A binder at this site on RusA, a prophage-encoded Holliday junction resolvase from Halanaerobium, faced a mixed chemical problem. Hydrophobic side chains from strands and a helix lay among charges of both signs, so covering the nonpolar surface also meant accommodating its charged neighbours. Every structure and binding effect described here was computed, not measured.

The target sequence: MEKFGFVVAGRPVPAQRMTQKSKWTKRARKSLQYQRDIAWLWKKASKGKKLKGDLKLSCEFYFNDKRHGDLSNLVKAVEDGLQYANAFDNDKQIKRYGKTGIFFDDEPRVVIRIEEI

The starting nanobody, numbered sequentially like the target rather than by an antibody scheme: QVQLVESGGGLVQAEGSLRLSCLVSGDAFEIAILGWYRQAPGKQREFVARIDGLGITKYADSVRGRFTISKDNSKKTLYLQMGSLQPEDTAVYYCRLADAYTYWGQGTQVTVSS

This is the structural model for those sequences.
């Protein structure tokens, strides 16, 4: 029964739809870099472990103002980053979400927890 | 549970230097957001510097170029090297760790005399 948690500093960045044209925008590059940061921190936290079973994912997104993206696109960015890191084989393994939402305080960040259930 | 213990504060002359340390107990040190804040008498606590799990740093404008944040993951210790100190840097300095929760140290006094 594996469980891991980590935090990604900075304003959460939602996933962007990638088309041939849009992938070169600053917004698209920022989104991809954010997912790379998630992947790197996962590898540090998990020592590169791959989760095999059914999974529960929690994503607490913290913003310091009311300007934020949609929750679904924010969760998608975390899932894509974890997928890029090979945290799991397929995002269909995610069967439940734990504490997940948009919150407000003075430190923009996302707190990510993932565990086998 | 996480505990943070600051040390290294004291009295120093203007233009002097000081290094603060924060020893962290707990498992999240390497990947957490770690930072320094300060509070002068009669003022609100303010951000000084932070370092994240990627090693990326950020500084308040008032300290950029004079202060350096760093950490030693093996010793679970966060540092703040303070140079070119001025009387307005006088404050209690607090260590902060942010992961699922925010944890604060009890603070260490820095006093800069003119």
């Amino acid at each position: 029964m594996e469980k891991f948690g980590f935090v990604v500093a900075g304003r959460p960045v939602p996933a962007q739809r990638m088309t041939q044209k849009s992938k070169w925008t600053k917004r698209a590059r920022k989104s991809l870099q954010y997912q790379r940061d998630i992947a790197w921190l996962w590898k540090k936290a998990s020592k590169g472990k791959k989760l095999k079973g059914d999974l529960k994912l929690s994503c607490e997104f913290y913003f310091n103002d009311k300007r934020h993206g949609d929750l679904s696109n924010l969760v998608k960015a975390v899932e894509d980053g974890l997928q890029y890191a090979n945290a799991f084989d397929n995002d269909k393994q995610i069967k439940r979400y734990g504490k997940t939402g948009i919150f407000f305080d003075d430190e923009p960040r996302v707190v990510i927890r993932i565990e086998e259930i | 549970q996480v505990q943070l213990v600051e040390s290294g504060g004291g009295l120093v002359q203007a233009e002097g230097s000081l290094r603060l340390s924060c020893l962290v107990s707990g498992d999240a040190f390497e990947i957490a957001i770690l930072g320094w804040y300060r509070q002068a008498p009669g003022k609100q606590r303010e951000f000084v510097a932070r370092i994240d799990g990627l090693g990326i740093t950020k500084y308040a404008d008032s300290v950029r170029g004079r202060f350096t944040i760093s950490k030693d993951n093996s010793k679970k210790t966060l540092y703040l090297q303070m140079g070119s100190l001025q009387p307005e840097d006088t404050a209690v300095y607090y260590c902060r760790l942010a992961d699922a929760y925010t944890y604060w140290g009890q603070g260490t006094q820095v006093t800069v005399s003119s």

Initially, the binder's CDR1 set Ile31 against Phe6 and Glu30 against Lys44, while Ile33 spanned Val7, Ala9, Glu107 and Arg109. Its CDR2 brought Asp52 to Ala9 and Leu54 to the helix. Binder residues Arg50 and Arg96 paired with the target's acidic loop. Each design was compared with the best so far, the template.

Mutating alanine 98 to valine, in CDR3, made the binder stickier in the prediction. Alanine had only grazed the target's Val7, whereas valine rested against Glu107 and Arg109. Charged side chains have nonpolar stems, which a small branched residue could plausibly cover. This became the template.

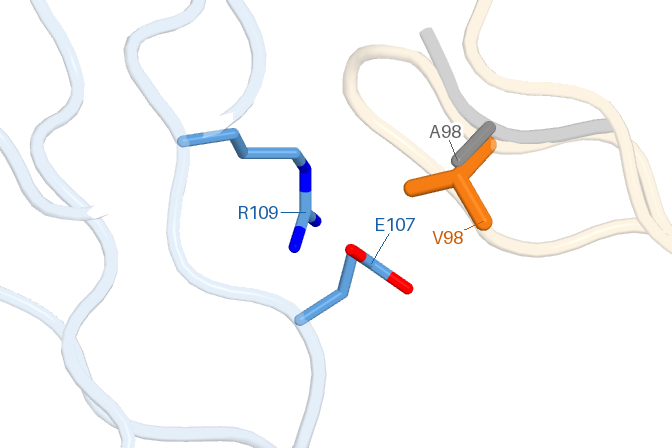
Alanine 98 to valine beside Glu107 and Arg109, with the old side chain gray, the new one orange and target residues blue. In every panel, a dashed line is a polar contact in that particular model; some don't hold up in repeat predictions, and the text doesn't count them.

For glycine 53 to phenylalanine, in CDR2, predicted binding went down. Glycine had skimmed the target's Leu41 and Lys44. The ring reached Asp37, Trp40 and Leu41, but the binder's Leu54 lost Asp37 and Leu41, suggesting that the newcomer displaced a useful neighbour. The template stayed.

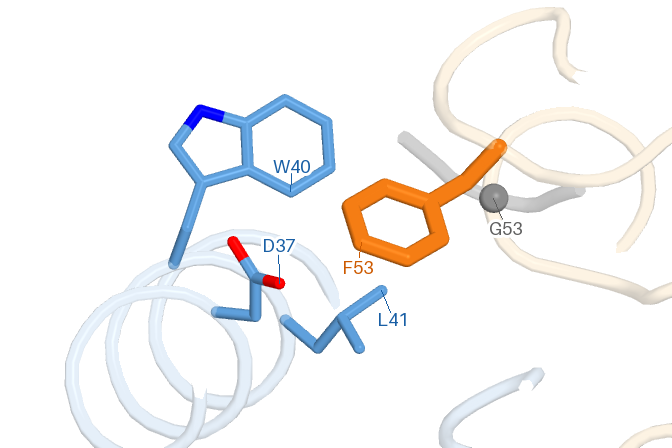
Glycine 53 to phenylalanine with target Asp37, Trp40 and Leu41.

The design carrying alanine 100 to proline, in CDR3, was modelled to bind more loosely and was dropped. Both residues met the target's Val111, but the binder's Ile33 and Val98 lost Glu107, and its Ile31 moved from Phe6 to the helix. Proline's constrained backbone may have shifted the fit.

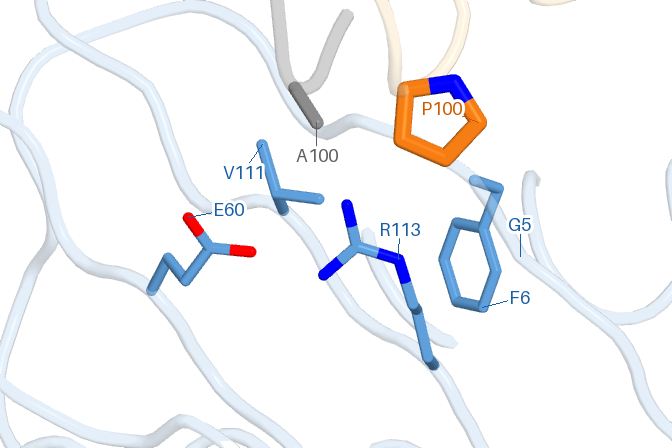
Alanine 100 to proline among target Gly5, Phe6, Glu60, Val111 and Arg113.

With alanine 100 to tryptophan, the binder was expected to hold less strongly. The indole kept the target's Val111 and added Gly5 and Arg113, yet the binder's Val98 lost Glu107 and its Asp99 lost a backbone hydrogen bond to Arg109. Both replacements for this alanine seemed to disturb CDR3, and it remained.

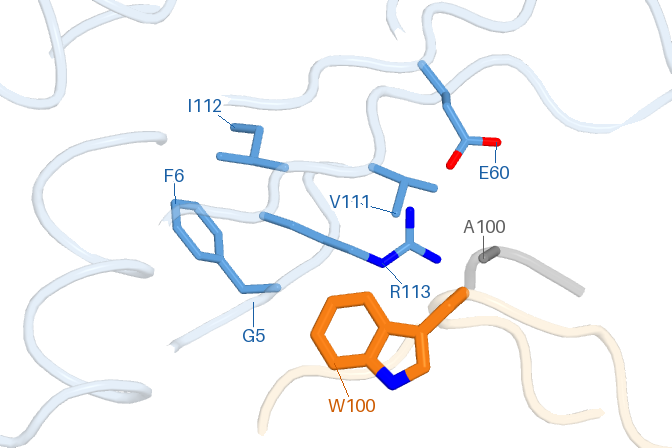
Alanine 100 to tryptophan near target Gly5, Val111 and Arg113.

Isoleucine 33 to asparagine, in CDR1, signalled a large predicted loss of affinity and was discarded. Isoleucine had bridged the target's Val7, Ala9, Glu107 and Arg109, while the mutant could not be placed reliably. A polar amide was probably a poor cover for that hydrocarbon surface.

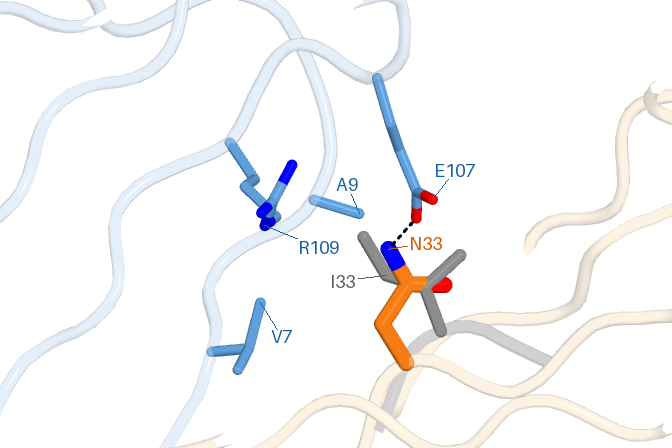
Isoleucine 33 to asparagine with target Val7, Ala9, Glu107 and Arg109.

Arginine 96 to tryptophan, in CDR3, yielded a looser computed binder, also discarded. Tryptophan still touched the target's Glu107 but could not replace the salt bridges to it and Asp106, and the binder's Val98 lost its contacts too. The acidic loop apparently preferred charge to bulk.

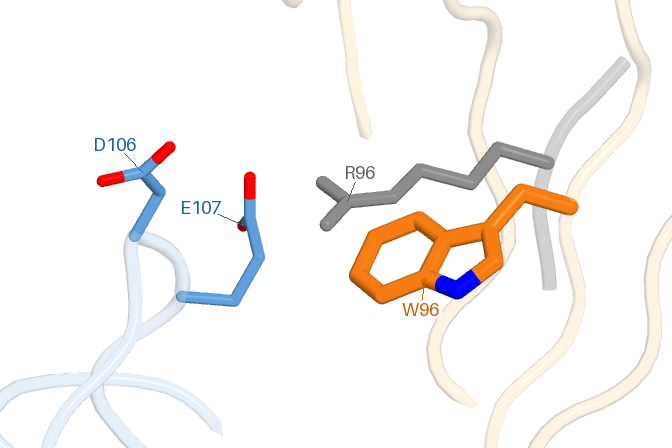
Arginine 96 to tryptophan facing target Asp106 and Glu107.

Isoleucine 33 to alanine left the binder far less sticky in the prediction. The remaining methyl only brushed the target's Ala9, which the binder's Asp52 no longer reached. Taken with asparagine, this suggested that the position needed both size and nonpolar character. Isoleucine stayed.

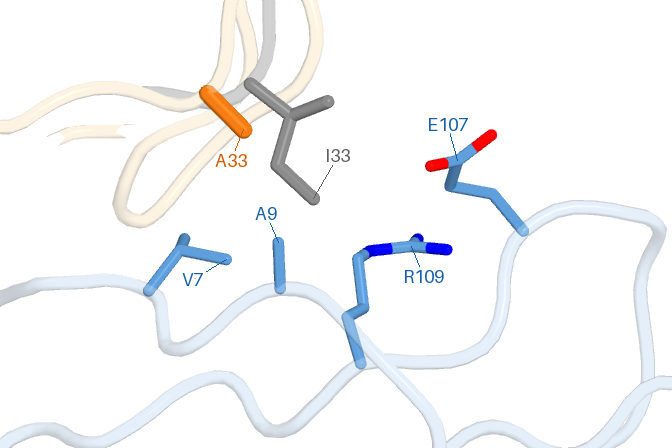
Isoleucine 33 to alanine against target Val7, Ala9, Glu107 and Arg109.

For isoleucine 31 to phenylalanine, in CDR1, predicted binding rose. Isoleucine had contacted the target's Phe6. Phenylalanine kept that contact, extended to Lys44 and Ala45, and gained a main-chain hydrogen bond with Val7. The broader ring seemed able to meet strand and helix at once, and it entered the template.

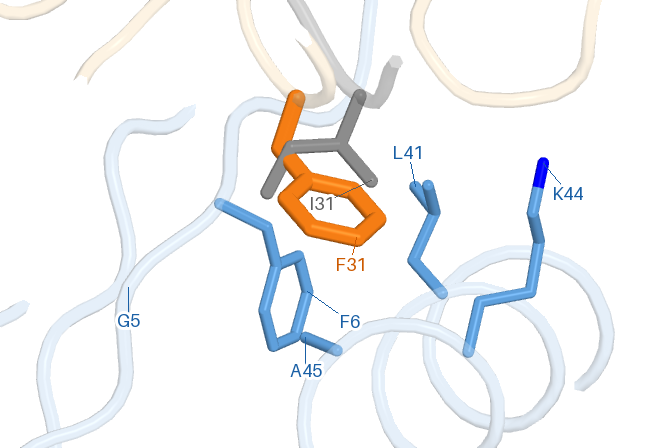
Isoleucine 31 to phenylalanine near target Phe6, Leu41, Lys44 and Ala45.

The design combining arginine 50 to glutamate, glycine 53 to glutamate and aspartate 99 to alanine was modelled to bind far more loosely and was rejected. In the template, these positions had supplied a salt bridge to the target's Glu107 and backbone hydrogen bonds to Lys44 and Arg109, respectively. No dependable complex emerged. Charge repulsion at position 50 was plausible, but no mutation could be blamed individually.

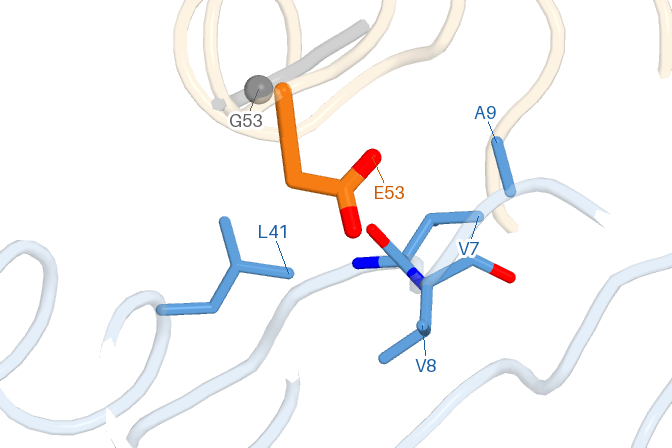
Glycine 53 to glutamate, overlaid on the earlier design's pose, near target Val7, Val8, Ala9 and Leu41.

With leucine 54 to tryptophan, in CDR2, the binder was expected to hold much less strongly. Tryptophan met the same target residues, Asp37, Trp40 and Leu41, but the backbone hydrogen bonds from the binder's Phe31 to Val7 and Gly53 to Lys44 disappeared. The extra bulk may have pushed both loops out of position, and leucine was retained.

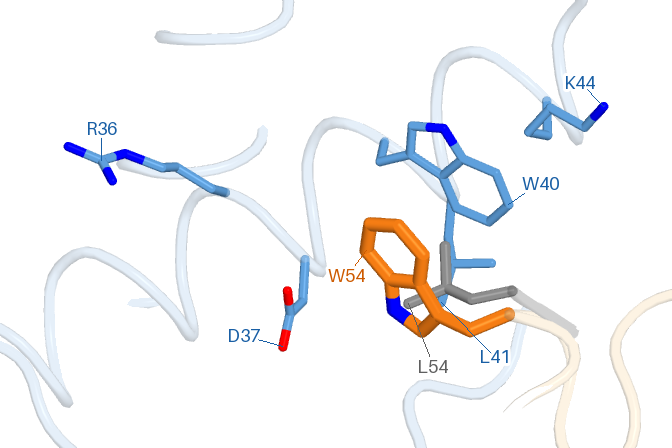
Leucine 54 to tryptophan beside target Asp37, Trp40, Leu41 and Lys44.

Together, alanine 32 to lysine, isoleucine 33 to proline and glycine 53 to aspartate brought a large predicted drop in affinity, leaving the template unchanged. The binding geometry became uncertain. Losing the binder's Ile33 fitted the earlier results, although new charges where Ala32 had grazed the target's Val7 and Gly53 had bonded to Lys44 could also have contributed.

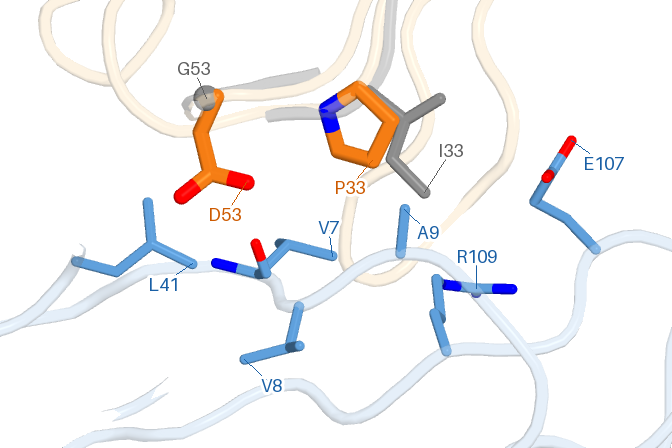
Isoleucine 33 to proline and glycine 53 to aspartate, overlaid on the earlier design's pose, near target Val7, Ala9, Leu41, Glu107 and Arg109.

Glycine 53 to alanine yielded a tighter computed binder and became the template. The backbone hydrogen bond to the target's Lys44 gave way to a nonpolar contact with Leu41. Unlike phenylalanine, a methyl apparently fitted there without dislodging the binder's Leu54.

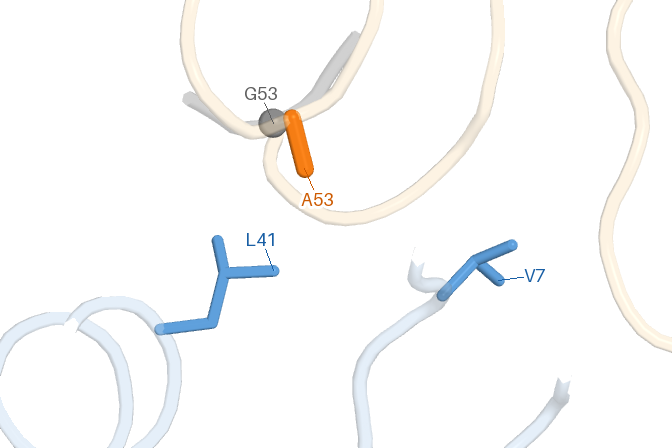
Glycine 53 to alanine with target Val7 and Leu41.

Lysine 58 to arginine, in CDR2, left predicted stickiness about the same. Neither side chain made lasting contact with the target, and the positive charge was conserved, so little effect was unsurprising. The template kept lysine.

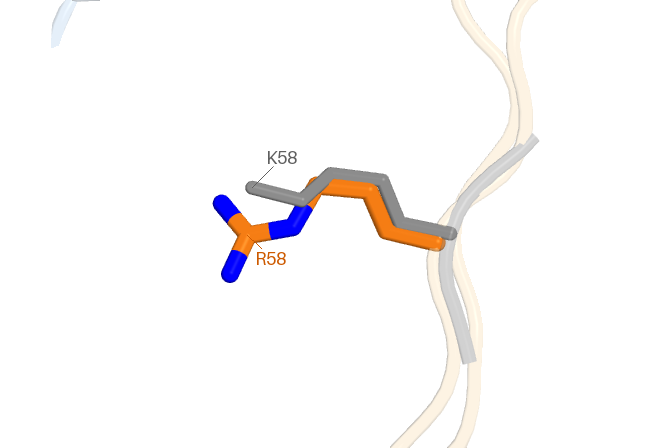
Lysine 58 to arginine, with no target residue near enough to draw.

For alanine 28 to asparagine, alanine 32 to valine and tyrosine 101 to arginine, made together, predicted binding went up, and all were carried forward. Binder positions 28 and 101 made no persistent target contact before or after, and position 32 still only skimmed the target's Val7. The contacts did not explain the gain, and no single mutation could be credited.

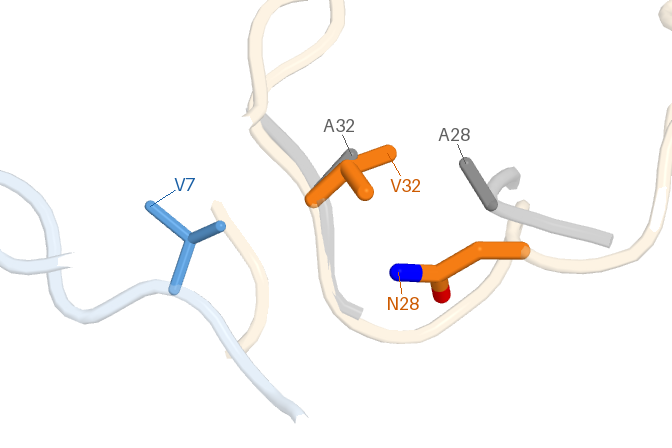
Alanine 32 to valine and alanine 28 to asparagine, shown with target Val7.

The design containing glutamate 30 to alanine, phenylalanine 31 to tyrosine and aspartate 99 to leucine was modelled to bind far more loosely and was set aside. Tyrosine kept phenylalanine's contacts and added a hydrogen bond to the backbone of the target's Lys44, while leucine preserved the backbone bond to Arg109. The lost salt bridge from the binder's Glu30 to Lys44 was the visible suspect, but it was never tested alone.

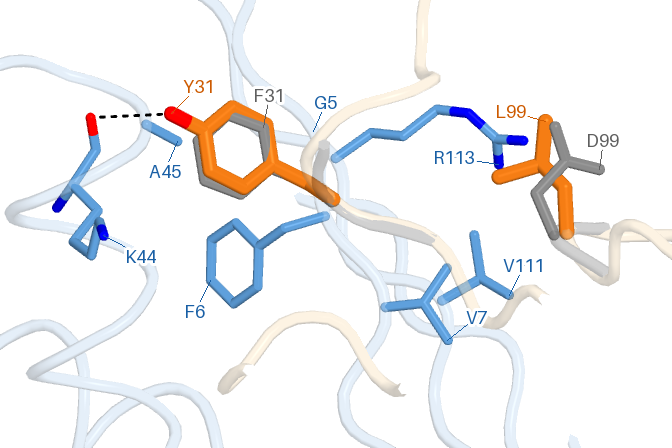
Phenylalanine 31 to tyrosine and aspartate 99 to leucine among target Phe6, Val7, Lys44, Ala45, Val111 and Arg113.

With valine 98 to tyrosine, the binder was expected to hold less strongly, so valine stayed. Tyrosine still lay against the target's Glu107 and Arg109, but Glu107 lost its contact with the binder's Ile33 and its salt bridge with Arg96. Where alanine had seemed too small, tyrosine seemed to crowd its neighbours.

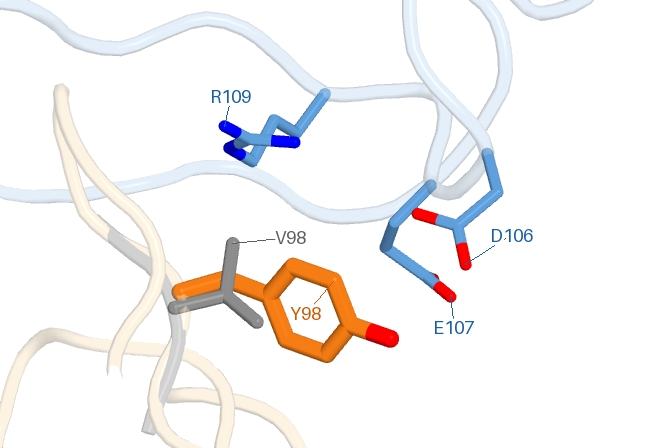
Valine 98 to tyrosine with target Asp106, Glu107 and Arg109.

The best design carried Asn28, Phe31, Val32, Ala53, Val98 and Arg101. It was predicted to bind far better than the starting nanobody, with a confidently modelled interface.

Its sequence: QVQLVESGGGLVQAEGSLRLSCLVSGDNFEFVILGWYRQAPGKQREFVARIDALGITKYADSVRGRFTISKDNSKKTLYLQMGSLQPEDTAVYYCRLVDARTYWGQGTQVTVSS

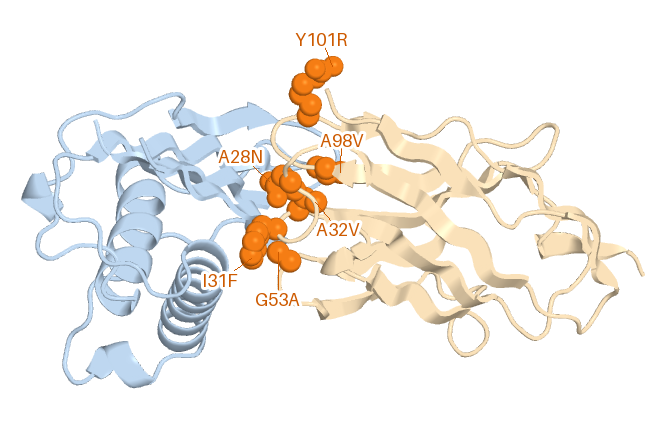
The final complex, with the target pale blue, the binder pale orange and side chains differing from the start as orange spheres.

Overall, the predictions favored nonpolar side chains sized to their spaces. On the binder, that meant isoleucine at 33 over the target's Val7 and Ala9, phenylalanine at 31 between Phe6 and the helix, alanine at 53 against Leu41, leucine at 54 beside Trp40, and valine at 98 along Glu107 and Arg109. Around these, they favored keeping the binder's Arg96 opposite the acidic loop and, less certainly, Arg50 opposite Glu107 and Glu30 opposite Lys44.

They disfavored a small or polar residue at binder position 33, proline at 100, and the aromatic rings tried at 53, 54, 96, 98 and 100. Those rings all touched the target, but each cost contacts elsewhere. A larger side chain tended to help only when its neighbours kept their own hold.